# A minibinder for alkaline shock protein 23

The target was alkaline shock protein 23 from Clostridia.

Target sequence: MSENKIAGGQIEIADEVIGVIAVTSALEVEGVSGNVSKALTEFFGKKGQTRCVKVAKDENEVVLDMDIIVNFGTKVQTVAEEVQKKVKSAVETMTGLQVPVVNVCVSGIVKEKAVKVQEEE

Starting binder: GPSALPRLSFRFDNKARPTSLEIDGEVYFEGRISEEERREFIRAIREAIERYRNNPPYRDFLLQYLRELEQ

All structures, and the effect of every swap, were predicted by computation rather than measured.

## 1. Ala16His and Pro57Val

The binder with Ala16His and Pro57Val was expected to bind less avidly than its parent, the starting design. Position 16 lay in a loop and position 57 in the second helix. Neither design could be placed reliably on the target, so contacts offered no explanation.

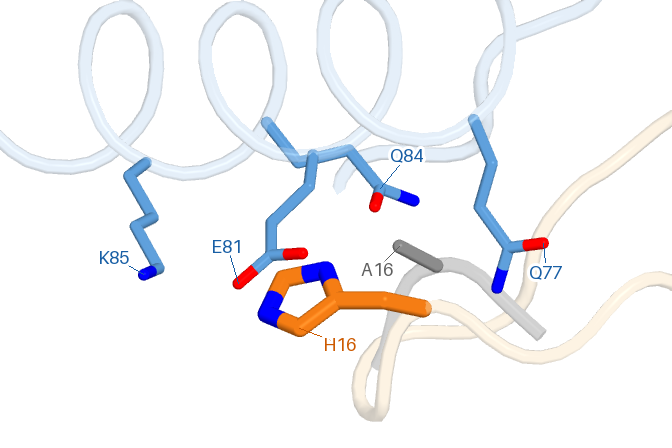
Ala16His, with the old side chain in gray, the new in orange, and target Gln77, Glu81, Gln84 and Lys85 in blue. The close-ups each come from a single predicted structure, whose polar contacts are dashed; the text follows the consensus of the predictions, so the two can differ.

## 2. Phe10Asp and Ala16Asn

With Phe10Asp and Ala16Asn, predicted affinity fell. An acid replaced an aromatic ring in the second strand, and the loop gained an amide. The binding mode remained uncertain, and neither swap could be blamed alone.

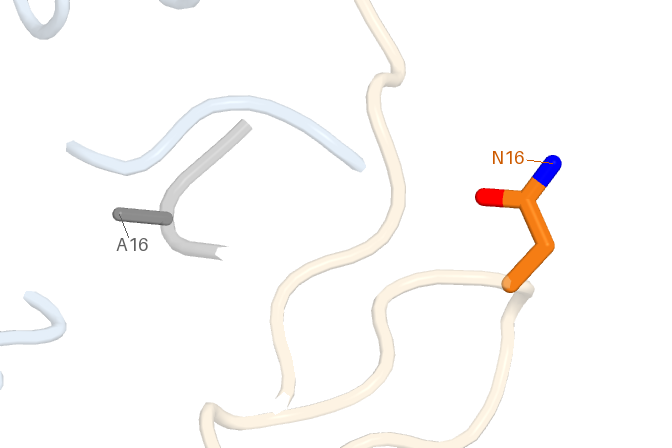
Ala16Asn, with the parent superimposed on the new pose and no target residue near enough to draw.

## 3. Ala16Val

Assessed alone, Ala16Val was predicted to underperform the parent. Branched valine may have suited the loop less well than alanine, but there was no dependable complex to inspect.

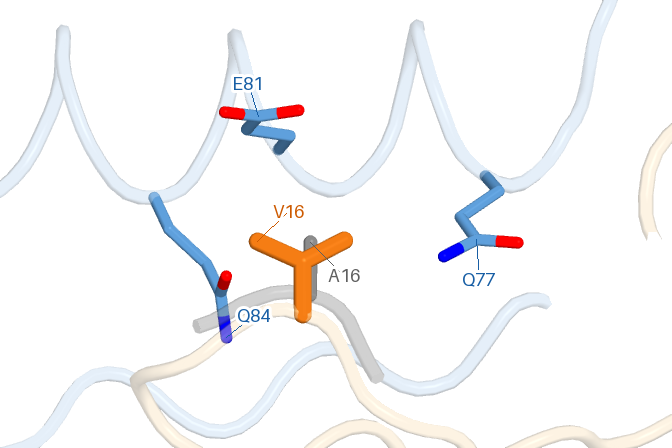
Ala16Val with target Gln77, Glu81 and Gln84.

## 4. Phe12Ser

Set against the parent, the Phe12Ser candidate was computed to bind more weakly. The swap removed a large hydrophobic group from the second strand, and the binder's placement was still unresolved. The starting design remained the parent.

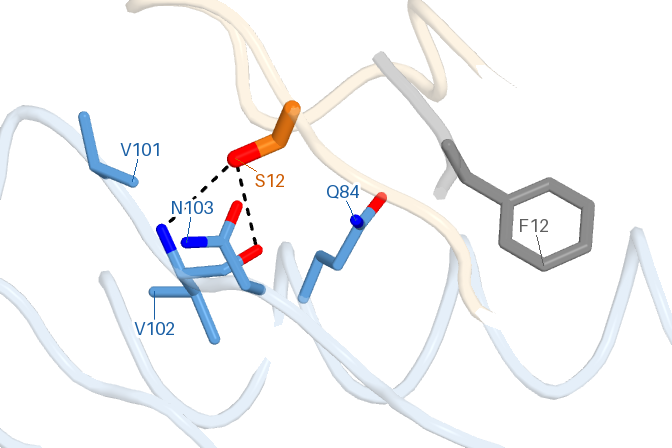
Phe12Ser, with the parent superimposed on the new pose, beside target Gln84, Val101, Val102 and Asn103.

## 5. Pro6Leu and Leu8Val

Pro6Leu and Leu8Val rendered the binder far more potent in predicted binding, and both were kept. A defined interface emerged. In the first strand, Leu6 rested against target Phe72 and Ile109 and made a backbone hydrogen bond with Ile109. In the second, Val8 paired with the backbone of target Gly108.

Proline lacks an amide hydrogen, so replacing it plausibly helped strand pairing while leucine covered a hydrophobic patch. The two swaps' contributions were not separated, however.

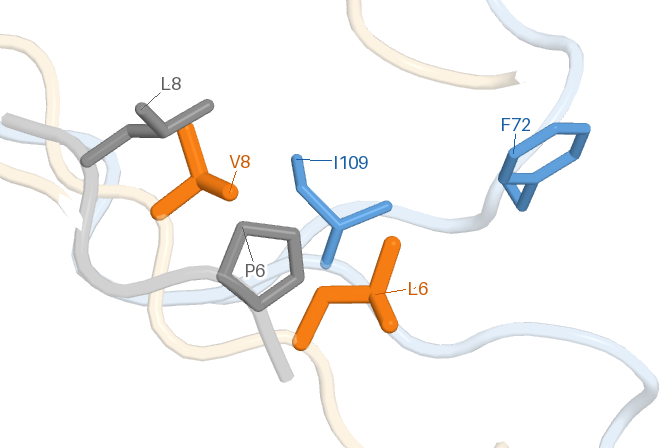
Pro6Leu and Leu8Val with target Phe72 and Ile109.

## 6. Ala4Glu

The next candidate carried Ala4Glu, and its modelled binding was stronger than the parent's. Alanine and glutamate made the same backbone hydrogen bond from the first strand to target Lys111. Attraction between the acid and nearby target lysines may have helped, although no salt bridge appeared. The swap was carried forward.

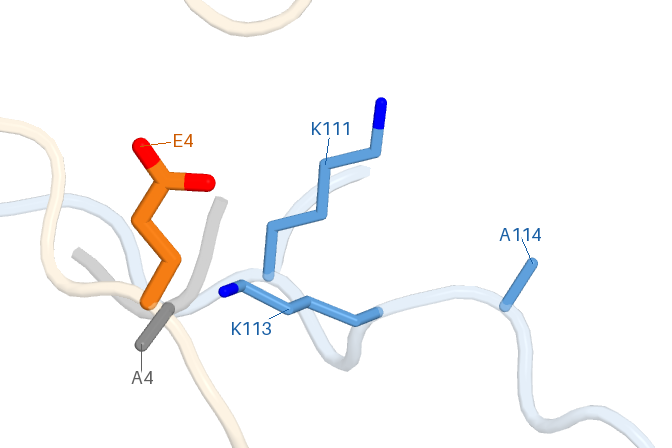
Ala4Glu with target Lys111, Lys113 and Ala114.

## 7. Asp13Met

The binder with Asp13Met was expected to bind far less avidly than the parent. The backbone of loop residue Asp13 had hydrogen-bonded to target Gln84, whereas methionine lay against target Asn103. Binder Asn14 and Pro18 lost their packing with target Val101 and Gln77, respectively, although binder Glu68 and Leu69 gained contact with Gln77. The loop seemed to have settled less favorably, and Asp13 stayed.

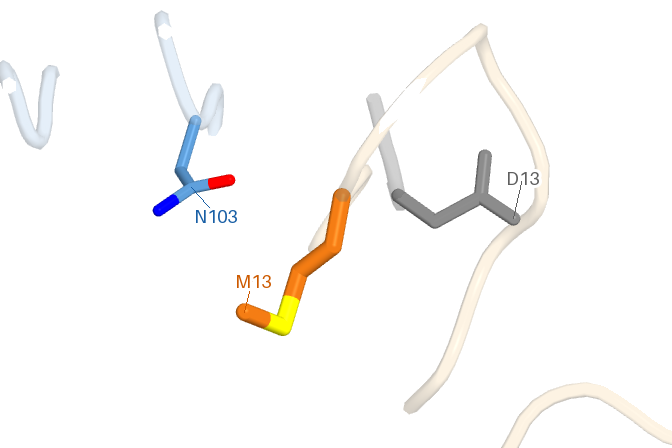
Asp13Met with target Asn103.

## 8. Phe10Ile and Arg38Gln

With Phe10Ile and Arg38Gln, predicted affinity rose, and the candidate became the parent. Ile10 kept the backbone bond to target Val106 but gave up the ring's packing against target Val76 and Val106. Position 38, in the first helix, had no lasting target contact in either form.

Binder Glu68 now leaned on target Val76 and Gln77, while binder Pro18 lost its packing with Gln77. A smaller residue 10 may have let the second helix approach, but neither swap was tested alone.

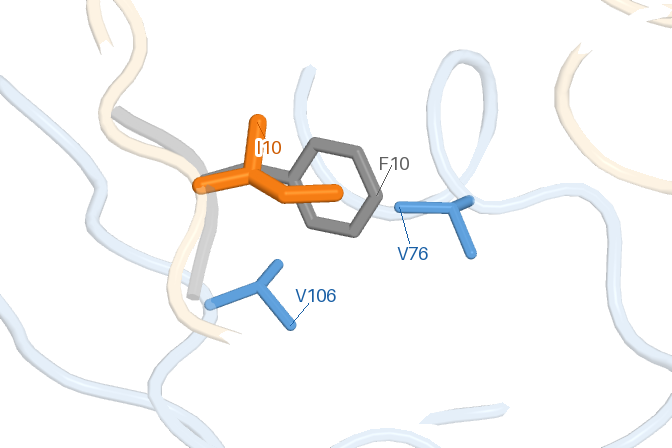
Phe10Ile with target Val76 and Val106.

## 9. Ser9Gly

On assessment, Ser9Gly was predicted to perform like the parent. This second-strand serine only grazed target Cys105, Val106 and Ser107, so its side chain probably contributed little. Binder Val8 gained packing with target Ile109 to no net benefit, and the swap was dropped.

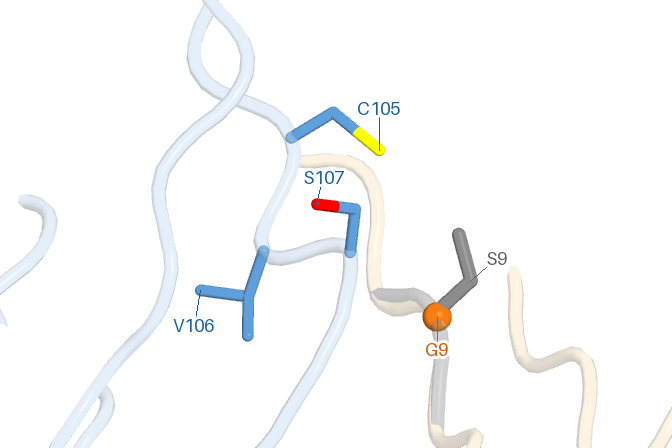
Ser9Gly with target Cys105, Val106 and Ser107.

## 10. Leu6Glu and Ile10Val

Compared with the parent, the candidate with Leu6Glu and Ile10Val was computed to bind far more weakly and was discarded. Val10 preserved the backbone bond to target Val106, but Glu6 lost leucine's hold on target Phe72 and Ile109 and merely brushed Ser107. Binder Glu4 lost its bond to target Lys111, and binder Leu5 its packing with target Gly108.

A new contact between binder Asp60 and target Phe72 did not compensate. A charge facing the hydrophobic patch had probably dislodged the first strand, though Ile10Val may have contributed.

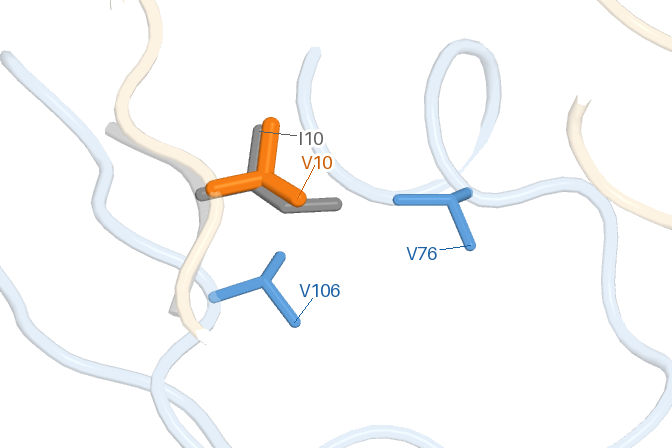
Ile10Val with target Val76 and Val106.

## 11. Ser3Pro

Ser3Pro left the binder about as potent as the parent in predicted binding and was not adopted. Serine, early in the first strand, skimmed target Lys111 and Glu112. Proline added only faint contacts with target Val36 and Val110, suggesting a peripheral position.

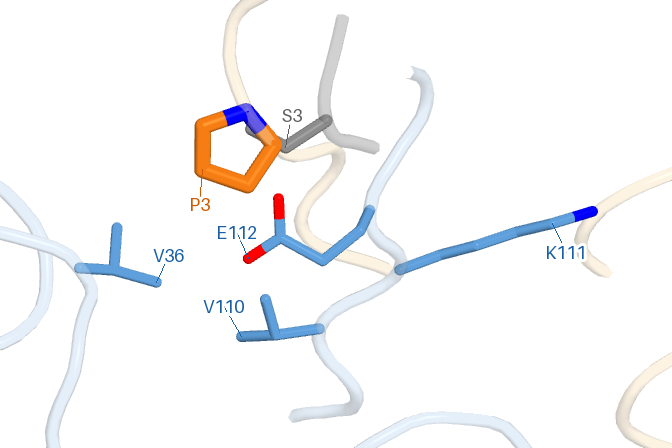
Ser3Pro with target Val36, Val110, Lys111 and Glu112.

## 12. Gln64Thr

For the Gln64Thr candidate, modelled binding was on par with the parent's. From the second helix, Gln64 had lain against target Gly73 and hydrogen-bonded to its backbone, while the shorter threonine made no persistent contact. Either those interactions mattered little, or new packing of binder Val8 against target Ile109 offset their loss. Gln64 stayed.

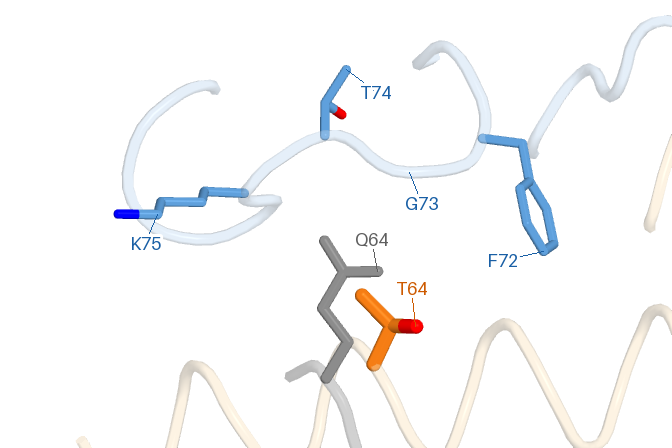
Gln64Thr with target Phe72, Gly73, Thr74 and Lys75.

## 13. Tyr65Phe

The binder with Tyr65Phe was expected to bind more avidly than the parent, which it replaced. Without its hydroxyl, this second-helix ring still met target Val76 but lost both packing and a hydrogen bond with target Gln77. That bond may not have repaid the cost of stripping water from the hydroxyl.

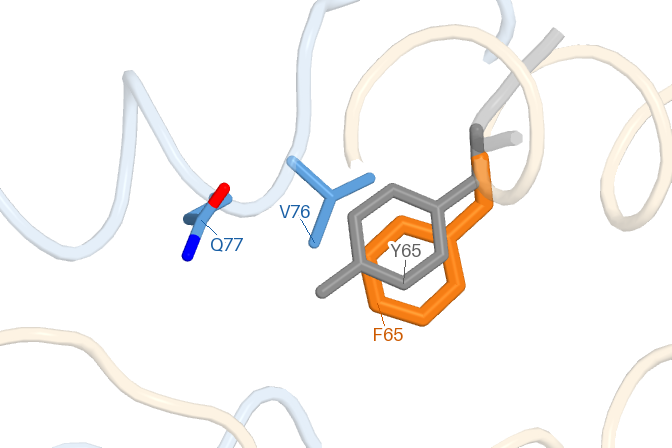
Tyr65Phe with target Val76 and Gln77.

## 14. Lys15Asn

With Lys15Asn, predicted affinity stayed about where it was. Both loop residues made only glancing contact with target Gln84, so the charge appeared dispensable. The parent was retained.

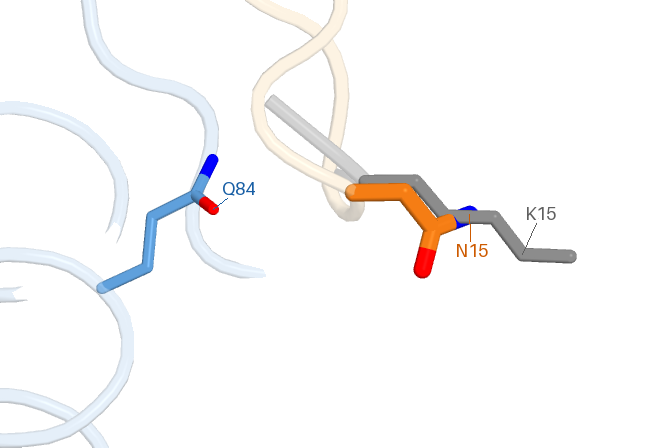
Lys15Asn with target Gln84.

## 15. Pro2Lys and Glu68Arg

Assessed together, Pro2Lys and Glu68Arg were predicted to underperform the parent by a wide margin, and neither was kept. Lys2, near the binder's amino terminus, gained a backbone bond with target Lys113. In the second helix, Glu68 had hydrogen-bonded to the backbone of target Val76, Gln77 and Thr78, and to the Thr78 side chain. Arginine still lay against target Lys75 but bonded instead to the backbone of Gly73 and Thr74. Binder Gln64 lost its bond to target Gly73, and binder residues 68 and 69 lost their packing with target Gln77.

Glutamate had apparently capped the start of a target helix, where exposed amide groups favor an acceptor. Arginine could not fill that role, making it the likelier cause, although it was not tested alone.

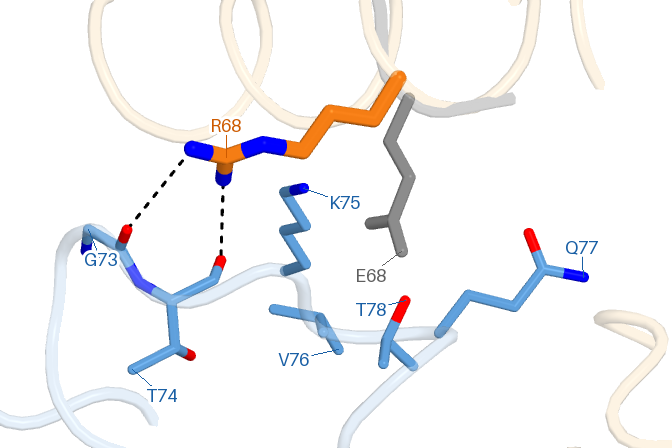
Glu68Arg with target residues Gly73 through Thr78.

## 16. Ala44Gln and Pro57Ala

Against the parent, the candidate with Ala44Gln and Pro57Ala was computed to bind more tightly, and both swaps were kept. Position 44, in the first helix, had no sustained target contact before or after. Ala57 grazed target Phe72, as proline had, and also Lys111, while binder Phe65 lost its packing with target Val76. These contacts did not explain the gain.

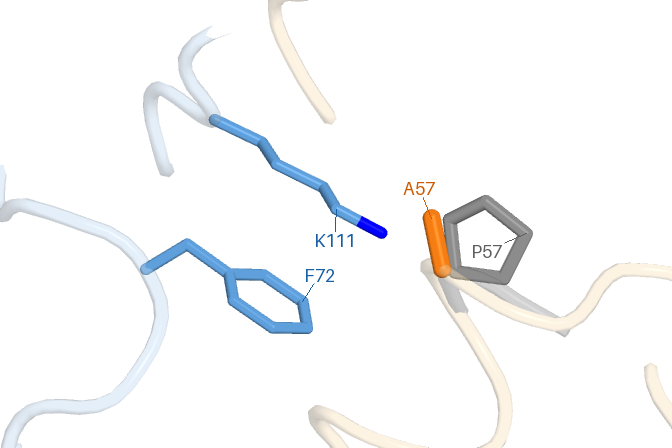
Pro57Ala with target Phe72 and Lys111.

## 17. Leu6Gln

Leu6Gln rendered the binder far less potent in predicted binding and was rejected. Glutamine kept the backbone bond with target Ile109 but lost the packing against Phe72 and Ile109. New contacts from binder Leu5 to target Ile69 and from binder Val8 to target Ile109 did not make up the difference. This single swap suggested that position 6 needed hydrophobic packing as well as strand pairing.

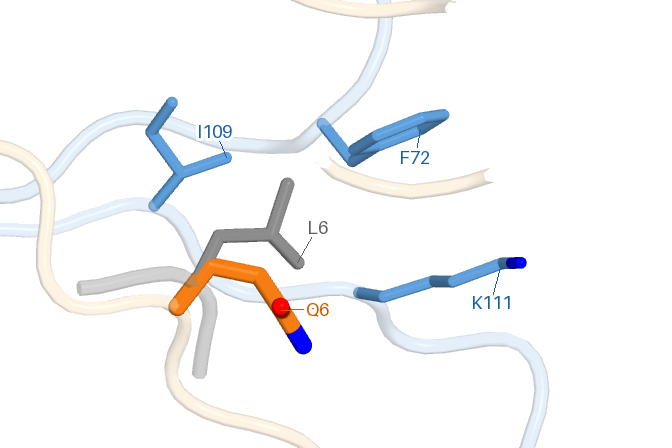
Leu6Gln with target Phe72, Ile109 and Lys111.

## What the predictions favored

The best design was candidate 16, predicted to bind far better than the start. It carried Ala4Glu, Pro6Leu, Leu8Val, Phe10Ile, Arg38Gln, Ala44Gln, Pro57Ala and Tyr65Phe.

Final binder: GPSELLRVSIRFDNKARPTSLEIDGEVYFEGRISEEEQREFIRQIREAIERYRNNPAYRDFLLQFLRELEQ

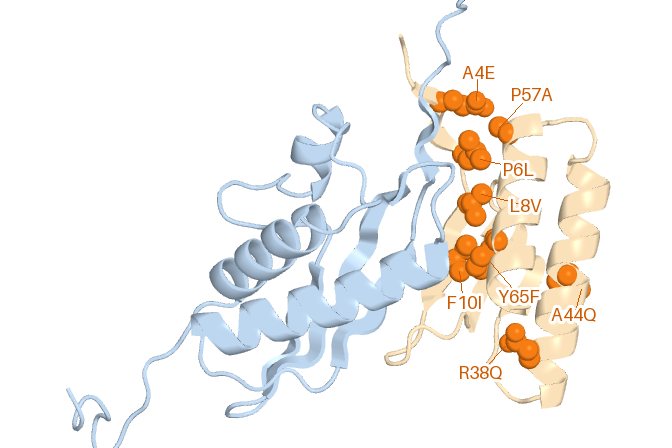
The final complex, with the target in pale blue, the binder in pale orange, and side chains that differ from the start as orange spheres.

The predictions favored a binder that paired its backbone along the target from Val104 to Lys113, through binder positions 2, 4, 6, 8, 10 and 12. Hydrophobic side chains reinforced this pairing: binder Leu6 and Phe61 covered target Phe72 and Ile109, while binder Phe12 met target Val76, Gln77, Ala80 and Val106. Among the binder's polar residues, glutamate was favored at 68, facing the start of the target helix, and at 4, near target lysines. Aspartate was preferred at 13, in the loop beside target Gln84. Phenylalanine did better than tyrosine at 65, while binder positions 3, 9, 15 and 64 tolerated the swaps tried.

The changes to avoid were those that accompanied the largest predicted losses: a polar or charged residue at binder position 6, methionine at 13 and, probably, a reversal of charge at 68.